How does an antibody grip a surface that is mostly charge? This site, on a DUF3781 domain-containing protein from Bacteroidota, is largely helical and rich in aspartate, glutamate and lysine, with only scattered hydrophobic side chains. A binder has to compensate the charges it covers while finding enough nonpolar surface to rest on.

The target sequence is: METFDNEGVKHNWYKLTSSEYEGEKYKSEILDKICYSDLVYGRINKKLNQQLSKDQIEEMIITIIKETDSSGFNKKGKNIYITNNCRNVRLTINSYTNRIITADKLNNEQQTVNNVNMKQAK

The starting antibody Fv is: VH: QVQLVESGGGLVQPGRSLRLSCAASGFTFSSYSMHWVRQVPGKGLEWVSGIYSDGSGTVYADFVKGRFTIARDNAKNSLFLQMNSLRAEDTALYYCAKSYRGKALITNGMDVWGQGTTVTVSS VL: AIQMTQSPSSLSASVGDRVTITCRTSQTVSYFLNWYQQKPGKAPKLLIYDVYRLHSGVPSRFSGSGYGTDFTLTISSLQPEDFATYFCQQTTSLPIAFGQGTKVEIK

Folding the sequences together gives this model.
Amino acid sequence: METFDNEGVKHNWYKLTSSEYEGEKYKSEILDKICYSDLVYGRINKKLNQQLSKDQIEEMIITIIKETDSSGFNKKGKNIYITNNCRNVRLTINSYTNRIITADKLNNEQQTVNNVNMKQAK
Amino acid sequence: QVQLVESGGGLVQPGRSLRLSCAASGFTFSSYSMHWVRQVPGKGLEWVSGIYSDGSGTVYADFVKGRFTIARDNAKNSLFLQMNSLRAEDTALYYCAKSYRGKALITNGMDVWGQGTTVTVSS
Amino acid sequence: AIQMTQSPSSLSASVGDRVTITCRTSQTVSYFLNWYQQKPGKAPKLLIYDVYRLHSGVPSRFSGSGYGTDFTLTISSLQPEDFATYFCQQTTSLPIAFGQGTKVEIK
């Protein structure tokens, strides 16, 4: 089992601000260690109104984590919250076990006017 | 011991079909997503298609959408690529490849590759 | 699709040389960039994943660096078995994409 060491992160991310570095550190640790309980798949489907298989859910979650900007990672208490406005989703990860706890839509929040005014650049 | 072996390549005329197979051994095939990657000799690698470990979903490169179908049979440890409406530019060496660390296609690359099977599309 | 461009297309080097190969992407891939080695007549072999992590059995003379759009593979002291073609690959999003390759030849 390989671990992502802190020295490699520092050497290769020297162009990042302090906050970007923290976000990329969380992202790296979560992607290395994320795990799923059997019950979380049903919860994610229910919360996101989807009918995805376990594998499809894992691909979706990994994609969201990889695509989320470093500023979207926020540790609060025992959890890390990953907010991706473009995908309209927030993931909740336990910071000690790296278990995904849930995923939530952002639809019912007036997040930012910036996201409403943004041109689709895909 | 971990091994992937492709077969089913050959010479075909444009517009015809060909089905590639990949036999897997030495690992739990049903635990990993799988890929097809092709290479024109002396040129680069092109990702063709991927399939989730349980076969629940498939993804294709734009240049083959609608013509190729990826499939797997986990009971037989086999991966397949059905290639329809073949064109000269589909001429390449076709590899099957295993995702390194799990079920998602985009995890950490591809750690086991077959030796490839050659497809030649020519009049 | 994310465009991947390697430099140089080929290079000639002697045993013992320090060799540097670059890969540039058309948009950020963060650190989700992998490197492969391919010898003539053989399948590609995974060398490095996620920019810095050596795959099992890969010698420590291979190293990777970079973040975002600019990446480098370095061979600190070239050995005879290192003459091969090297490919970068992004795995941040689908579709997966490879660079066009860099051939390292004996001088």
């Amino acid at each position: 089992m390989e671990t992502f060491d802190n020295e490699g992160v520092k050497h290769n991310w020297y162009k990042l601000t302090s906050s970007e570095y923290e976000g990329e550190k969380y992202k790296s640790e979560i992607l290395d260690k994320i795990c799923y309980s059997d019950l979380v798949y049903g919860r994610i489907n229910k919360k996101l109104n989807q009918q995805l298989s376990k594998d499809q859910i894992e691909e979706m979650i990994i994609t969201i984590i990889k695509e989320t900007d470093s500023s979207g990672f926020n540790k609060k208490g025992k959890n890390i919250y990953i907010t991706n406005n473009c995908r309209n989703v927030r993931l909740t990860i336990n910071s000690y076990t790296n278990r995904i706890i849930t995923a939530d839509k952002l639809n019912n929040e007036q997040q930012t006017v910036n996201n409403v005014n943004m041109k689709q650049a895909k | 011991q971990v091994q992937l072996v492709e077969s089913g390549g050959g010479l075909v005329q444009p517009g015809r079909s060909l089905r590639l197979s990949c036999a897997a051994s030495g690992f739990t095939f049903s635990s990993y997503s799988m890929h097809w990657v092709r290479q024109v000799p002396g040129k680069g690698l092109e990702w063709v298609s991927g399939i989730y470990s349980d076969g629940s979903g498939t993804v294709y490169a734009d240049f083959v959408k609608g013509r190729f179908t990826i499939a797997r049979d986990n009971a037989k440890n086999s991966l397949f690529l059905q290639m329809n409406s073949l064109r000269a530019e589909d001429t390449a060496l076709y590899y099957c490849a295993k995702s390194y660390r799990g079920k998602a296609l985009i995890t950490n690359g591809m750690d086991v590759w077959g030796q490839g099977t050659t497809v030649t599309v020519s009049s | 699709a994310i465009q991947m461009t390697q430099s140089p297309s080929s290079l000639s080097a002697s045993v013992g040389d320090r060799v540097t190969i670059t890969c540039r992407t058309s948009q950020t891939v963060s650190y989700f960039l992998n490197w492969y080695q391919q010898k003539p007549g053989k399948a590609p072999k995974l060398l490095i994943y996620d920019v810095y992590r050596l795959h099992s059995g890969v010698p420590s003379r291979f190293s990777g660096s970079g973040y975002g759009t600019d990446f480098t593979l370095t061979i600190s002291s070239l050995q005879p078995e290192d003459f091969a073609t090297y490919f970068c690959q992004q795995t941040t999003s689908l579709p997966i994409a490879f660079g066009q390759g860099t051939k390292v030849e004996i001088k």

Numbering runs sequentially along each chain, and antibody residues are marked heavy or light. All structures and changes in binding here are computed, reflecting how a structure prediction model rates each variant's interface, and none is measured. Each variant is compared with the parent, the best design up to that point.

What happens with heavy T107E in CDR-H3 and light Y31Q in CDR-L1?

Result: Predicted binding is far weaker. In the parent, the heavy T107 backbone hydrogen-bonds to target K66, while light Y31 lies against target W13 and S28 and bonds to the S28 backbone. The variant cannot be placed reliably. Losing the aromatic ring or adding a charge could each be responsible.

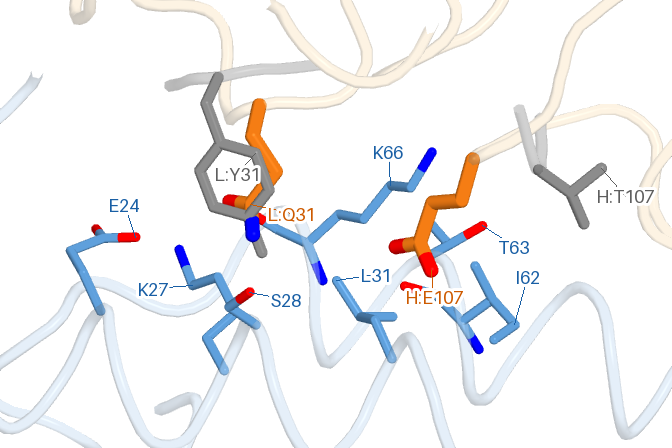
Light Y31Q and heavy T107E overlaid on the parent's pose near target S28 and K66, with old side chains gray, new ones orange and target residues blue. Each close-up shows one of several predicted models, with close polar atoms joined by dashes; the text goes by what most predictions agree on, which may be fewer bonds.

How do heavy K103F in CDR-H3 and light T92Y in CDR-L3 fare?

Result: The pair greatly weakens predicted binding. Heavy K103 forms a salt bridge with target D55, which phenylalanine cannot do, and light T92 only grazes target K66, where a tyrosine might be crowded. With no dependable pose for the variant, neither explanation can be singled out.

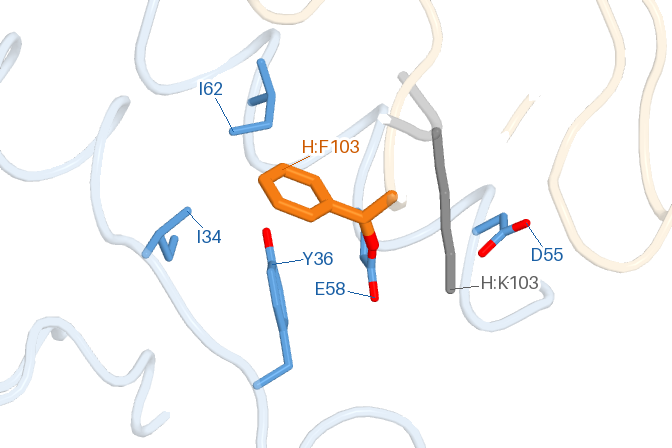
Heavy K103F with target D55, E58 and I62.

What does heavy Y52E do in CDR-H2?

Result: Predicted binding becomes much weaker. The parent's tyrosine rests across target D55, Q56 and E59, and without it the model finds no convincing arrangement. Glutamate probably costs twice, removing a broad packing surface and bringing negative charge to an acidic patch.

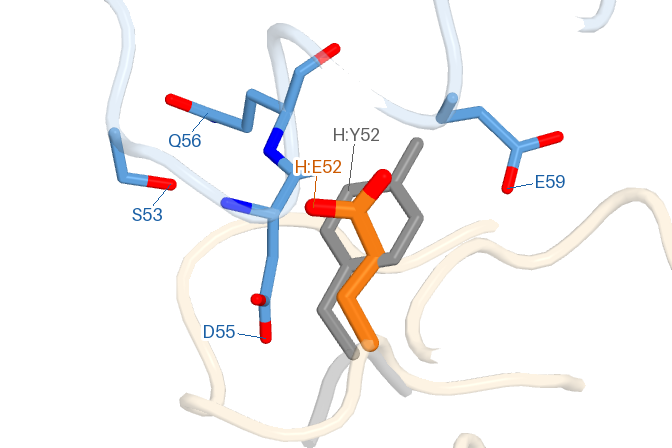
Heavy Y52E overlaid on the parent's pose beside target D55, Q56 and E59.

What about light S30N in CDR-L1 with light L94P in CDR-L3?

Result: This variant is predicted to bind far more weakly. Light S30 hydrogen-bonds to target E24 in the parent, and light L94 brushes target E59. The variant's pose is uncertain. Proline restricts the backbone and could distort CDR-L3, though asparagine might also fit poorly in the serine's place.

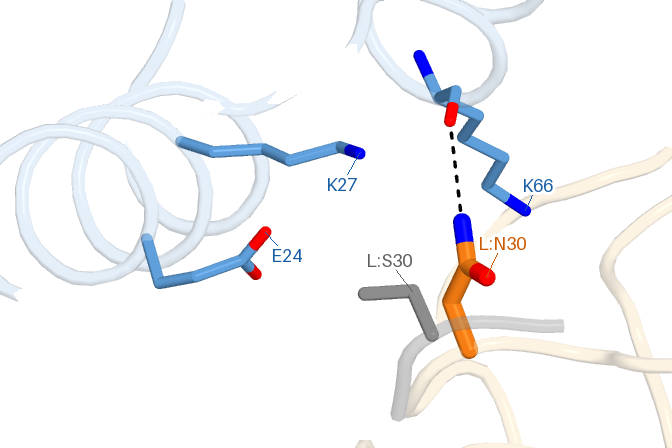
Light S30N with target E24, K27 and K66.

What follows from light Y49N in the framework and light L54I in CDR-L2?

Result: Predicted binding is about the same, so the parent stays. Neither position touches the target consistently, before or after. The pose shifts: heavy K103 gains packing on target E58, while light Y31 lets go of target S28 and light Y67 loses its hydrogen bond to target E24. Gains and losses appear to cancel.

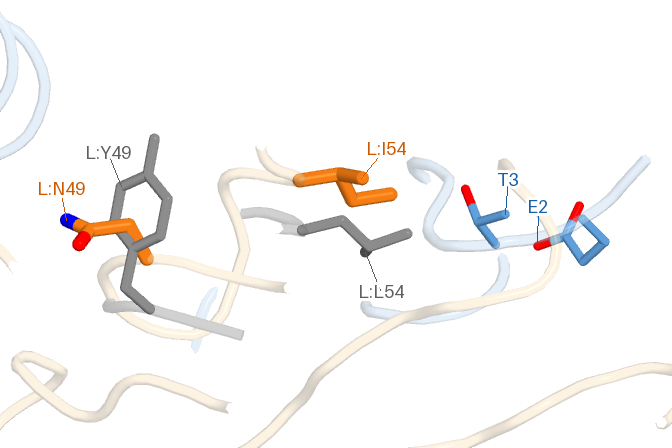
Light Y49N and L54I with target E2 and T3.

How does heavy T107A in CDR-H3 compare?

Result: Predicted binding is stronger, and this variant becomes the parent. The threonine's backbone bond to target K66 gives way to a faint contact between alanine and target I62. As the pose shifts, heavy A104 settles on target I62 and heavy K103 engages target E58, although heavy I106 also loses its backbone bond to K66. The smaller side chain may let the loop seat itself better.

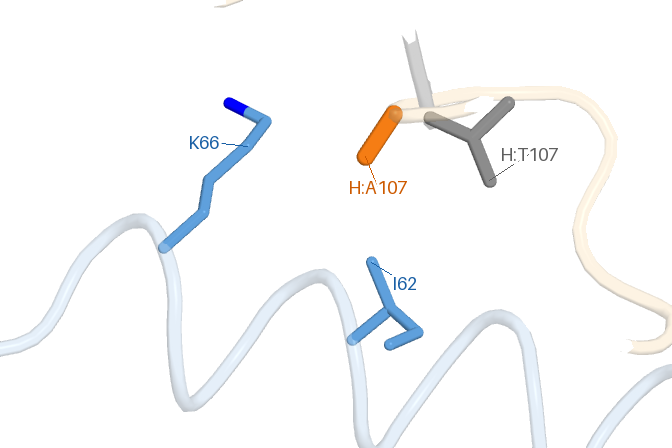
Heavy T107A with target I62 and K66.

What is the effect of light R53K in CDR-L2?

Result: The substitution gives weaker predicted binding. Lysine keeps the arginine's hydrogen bonds to target S28 and its salt bridge with target D32, but no longer packs against D32. Arginine's flat guanidinium group seems to offer a fit that charge alone does not replace.

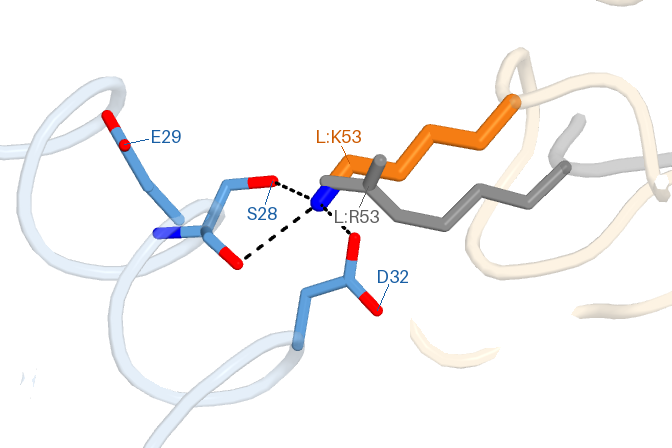
Light R53K with target S28, E29 and D32.

What happens with heavy A107I in CDR-H3 and light Y52V in CDR-L2?

Result: Predicted binding falls sharply, and no reliable pose emerges. In the parent, heavy A107 just reaches target I62, while light Y52 covers target E7 and G8 and hydrogen-bonds to target S28. Valine lacks tyrosine's reach and hydroxyl, and isoleucine restores branching where removing it helped. Either could be at fault.

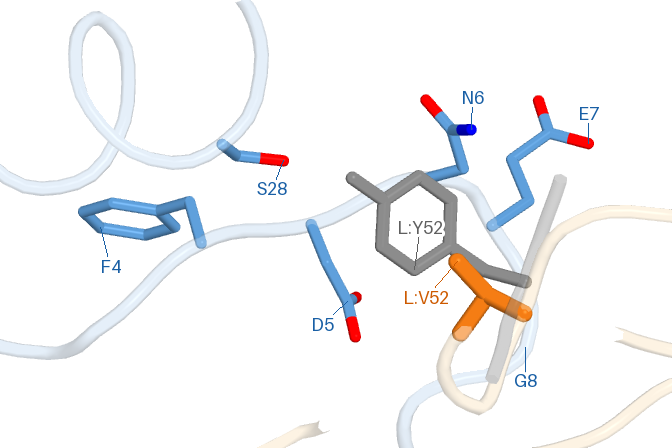
Light Y52V with target E7, G8 and S28.

And heavy A104I in CDR-H3?

Result: Stronger binding is predicted, making this the new parent. Alanine touches target E59 and I62, and isoleucine extends that contact to target E58. It probably fills space over I62 and the hydrocarbon stems of the glutamates. In the shifted pose, heavy K103 forms salt bridges with target D55 and E58 and heavy I106 regains its backbone bond to target K66, while heavy R101 loses its salt bridge with target D32.

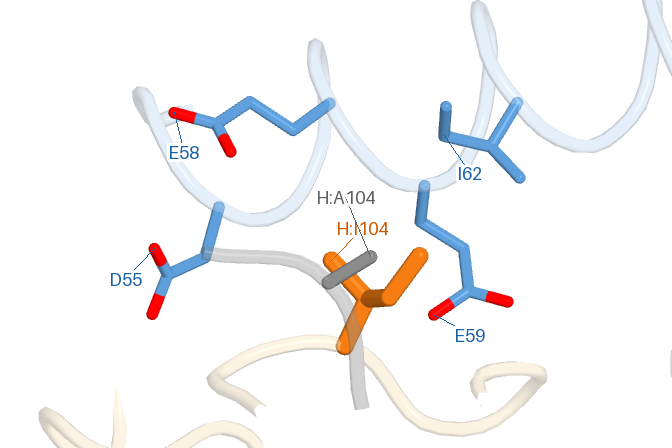
Heavy A104I with target E58, E59 and I62.

How do heavy Y52D and heavy D54Y fare together in CDR-H2?

Result: The exchange leaves predicted binding far weaker, with no trustworthy pose. It removes the like charge of heavy D54 from beside target D55, but also replaces the ring lying on target D55, Q56 and E59 with another acid. The earlier result for heavy Y52E makes the lost ring a likely cause, though heavy D54Y is not tested alone.

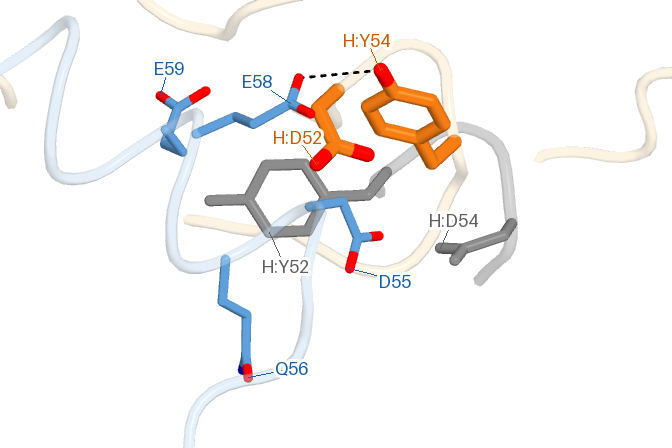
Heavy Y52D and D54Y with target D55, Q56 and E59.

What does heavy S53H change in CDR-H2?

Result: Predicted binding hardly moves, and the parent is kept. Histidine hydrogen-bonds to target D55 just as serine does, while heavy K103 loses its salt bridge to that aspartate. The position appears to accept polar side chains of different sizes.

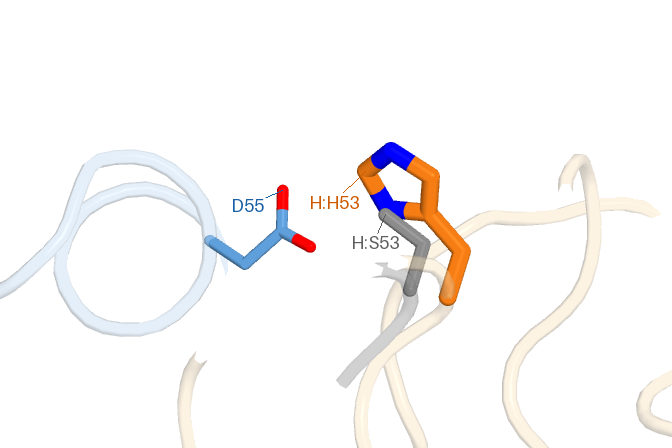
Heavy S53H with target D55.

What about heavy I106Q in CDR-H3?

Result: Much weaker binding is predicted. The isoleucine nestles among target E59, I62, T63 and K66, with backbone hydrogen bonds to E59 and K66. Glutamine could in principle make the same backbone bonds, yet the variant has no well-defined pose. This suggests that the hydrophobic side chain holds the loop against the helix.

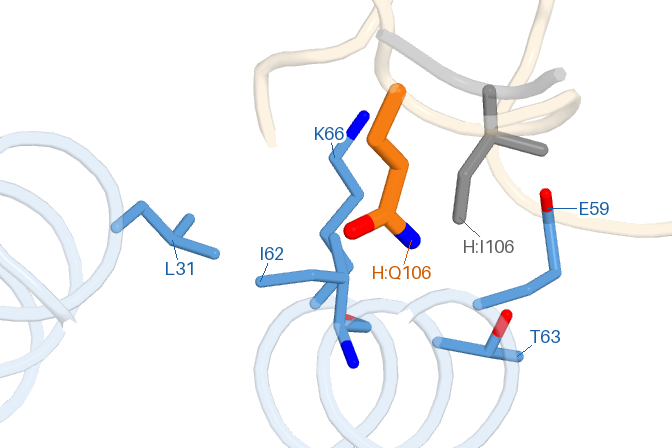
Heavy I106Q overlaid on the parent's pose among target E59, I62, T63 and K66.

How does light S93Y in CDR-L3 compare?

Result: Predicted binding is weaker. Serine only skims target T63 and E67, whereas tyrosine packs on both and hydrogen-bonds to E67. Other contacts form too, including a salt bridge from light R53 to target D32, but light Y31 leaves target W13. That loss may matter, although the contacts do not clearly explain the decline.

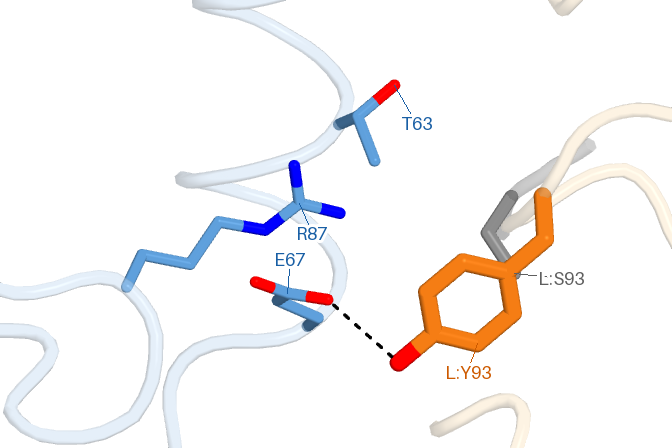
Light S93Y with target T63 and E67.

What follows from heavy Y52S in CDR-H2 and light S30D in CDR-L1?

Result: The variant's predicted binding is far weaker, and its placement is unresolved. Serine cannot cover target D55, Q56 and E59 as heavy Y52 does. Aspartate, meanwhile, puts negative charge where light S30 hydrogen-bonds to target E24. Both changes plausibly hurt.

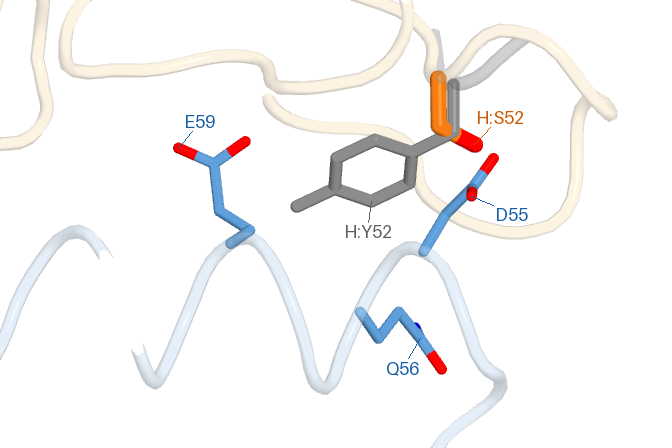
Heavy Y52S overlaid on the parent's pose beside target D55, Q56 and E59.

What happens with heavy S53R in CDR-H2 and light S93R in CDR-L3?

Result: Predicted binding grows stronger, and both substitutions enter the parent. Heavy R53 replaces a hydrogen bond to target D55 with packing and a salt bridge, as heavy K103 loses its own bridge there. Light R93 turns a marginal contact with target E67 into packing and a salt bridge. Each arginine meets an acid, but this variant alone cannot divide the credit.

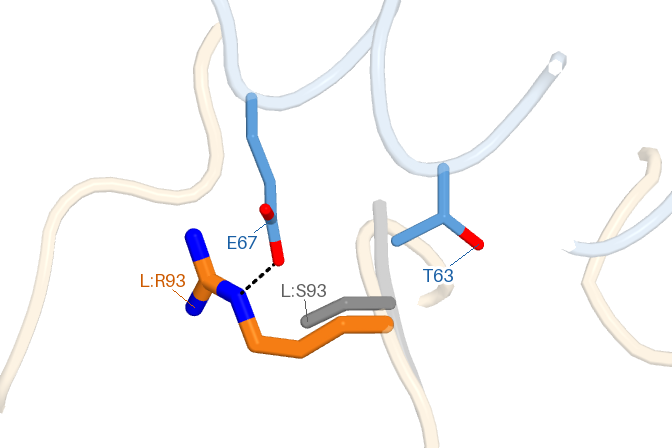
Light S93R with target T63 and E67.

What does the reversion heavy R53S do?

Result: Predicted binding is essentially unchanged, so the parent keeps its arginine. The restored serine hydrogen-bonds to target D55, and heavy K103 resumes its salt bridge there. The two basic residues seem to stand in for each other, which points to light S93R as the main source of the preceding gain.

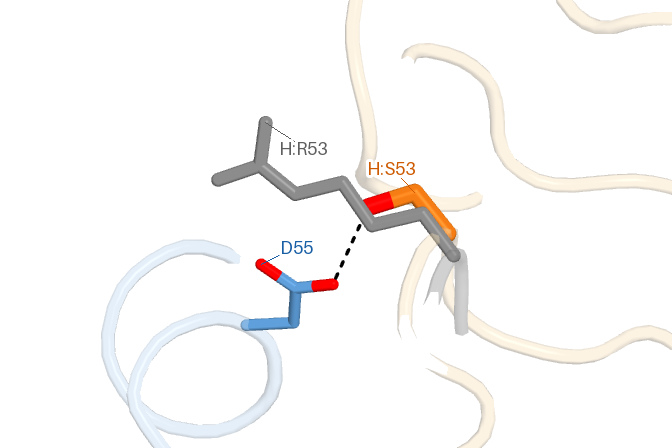
Heavy R53S with target D55.

What is the effect of light Y49K in the framework?

Result: Predicted binding is much weaker. Neither tyrosine nor lysine holds a lasting contact with the target, yet heavy I104 and I106 stop packing on target E59 and heavy L105 loses its backbone bond to it, gaining packing instead. Asparagine was tolerated here alongside light L54I, so lysine's charge or length may be disturbing CDR-H3 indirectly.

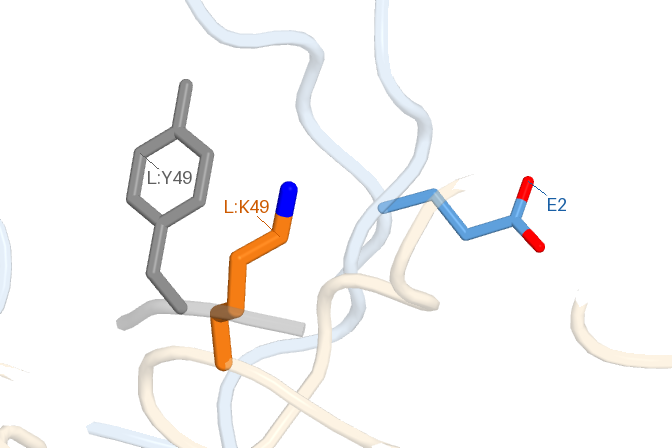
Light Y49K with target E2.

Which design comes out best?

It carries heavy S53R, A104I and T107A with light S93R. Its modelled interface is confident, and its predicted binding is far stronger than that of the starting antibody.

Its sequence is: VH: QVQLVESGGGLVQPGRSLRLSCAASGFTFSSYSMHWVRQVPGKGLEWVSGIYRDGSGTVYADFVKGRFTIARDNAKNSLFLQMNSLRAEDTALYYCAKSYRGKILIANGMDVWGQGTTVTVSS VL: AIQMTQSPSSLSASVGDRVTITCRTSQTVSYFLNWYQQKPGKAPKLLIYDVYRLHSGVPSRFSGSGYGTDFTLTISSLQPEDFATYFCQQTTRLPIAFGQGTKVEIK

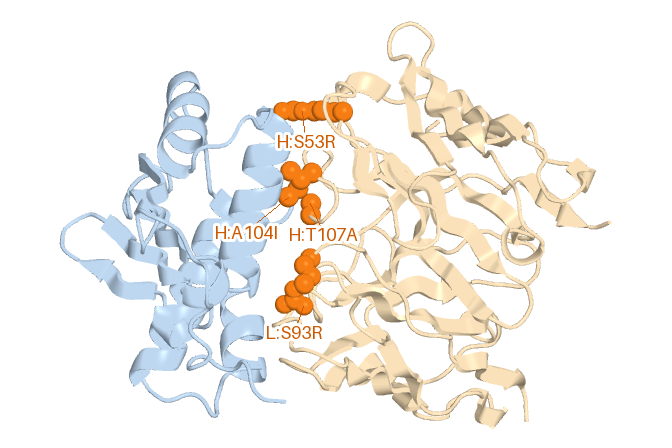
The final complex, with the target pale blue, the antibody pale orange and side chains that differ from the start as orange spheres.

What does this target want from a binder?

The predictions favor hydrophobic packing along the target helix from E58 to K66. Isoleucine suits heavy 104 and 106, a small alanine suits heavy 107, and the backbone of heavy 105 to 107 bonds to target E59 and K66. Heavy Y52 supplies an aromatic face for target D55, Q56 and E59. On the other side, light Y31 and Y67 rest on target W13 and light F32 on target K27, L31 and K66, though these rings are not tested individually.

Around that core, the predictions favor arginine at light 93, opposite target E67, and arginine over lysine at light 53. Heavy 53 is more forgiving, with serine, histidine and arginine all able to meet target D55.

They argue against an acid in place of heavy Y52, glutamine at heavy 106, tyrosine at light 93 and lysine at light 49. Positive charge is therefore no general remedy on this acidic surface: it appears to help where it reaches a carboxylate that still lacks a partner and leaves the central packing intact.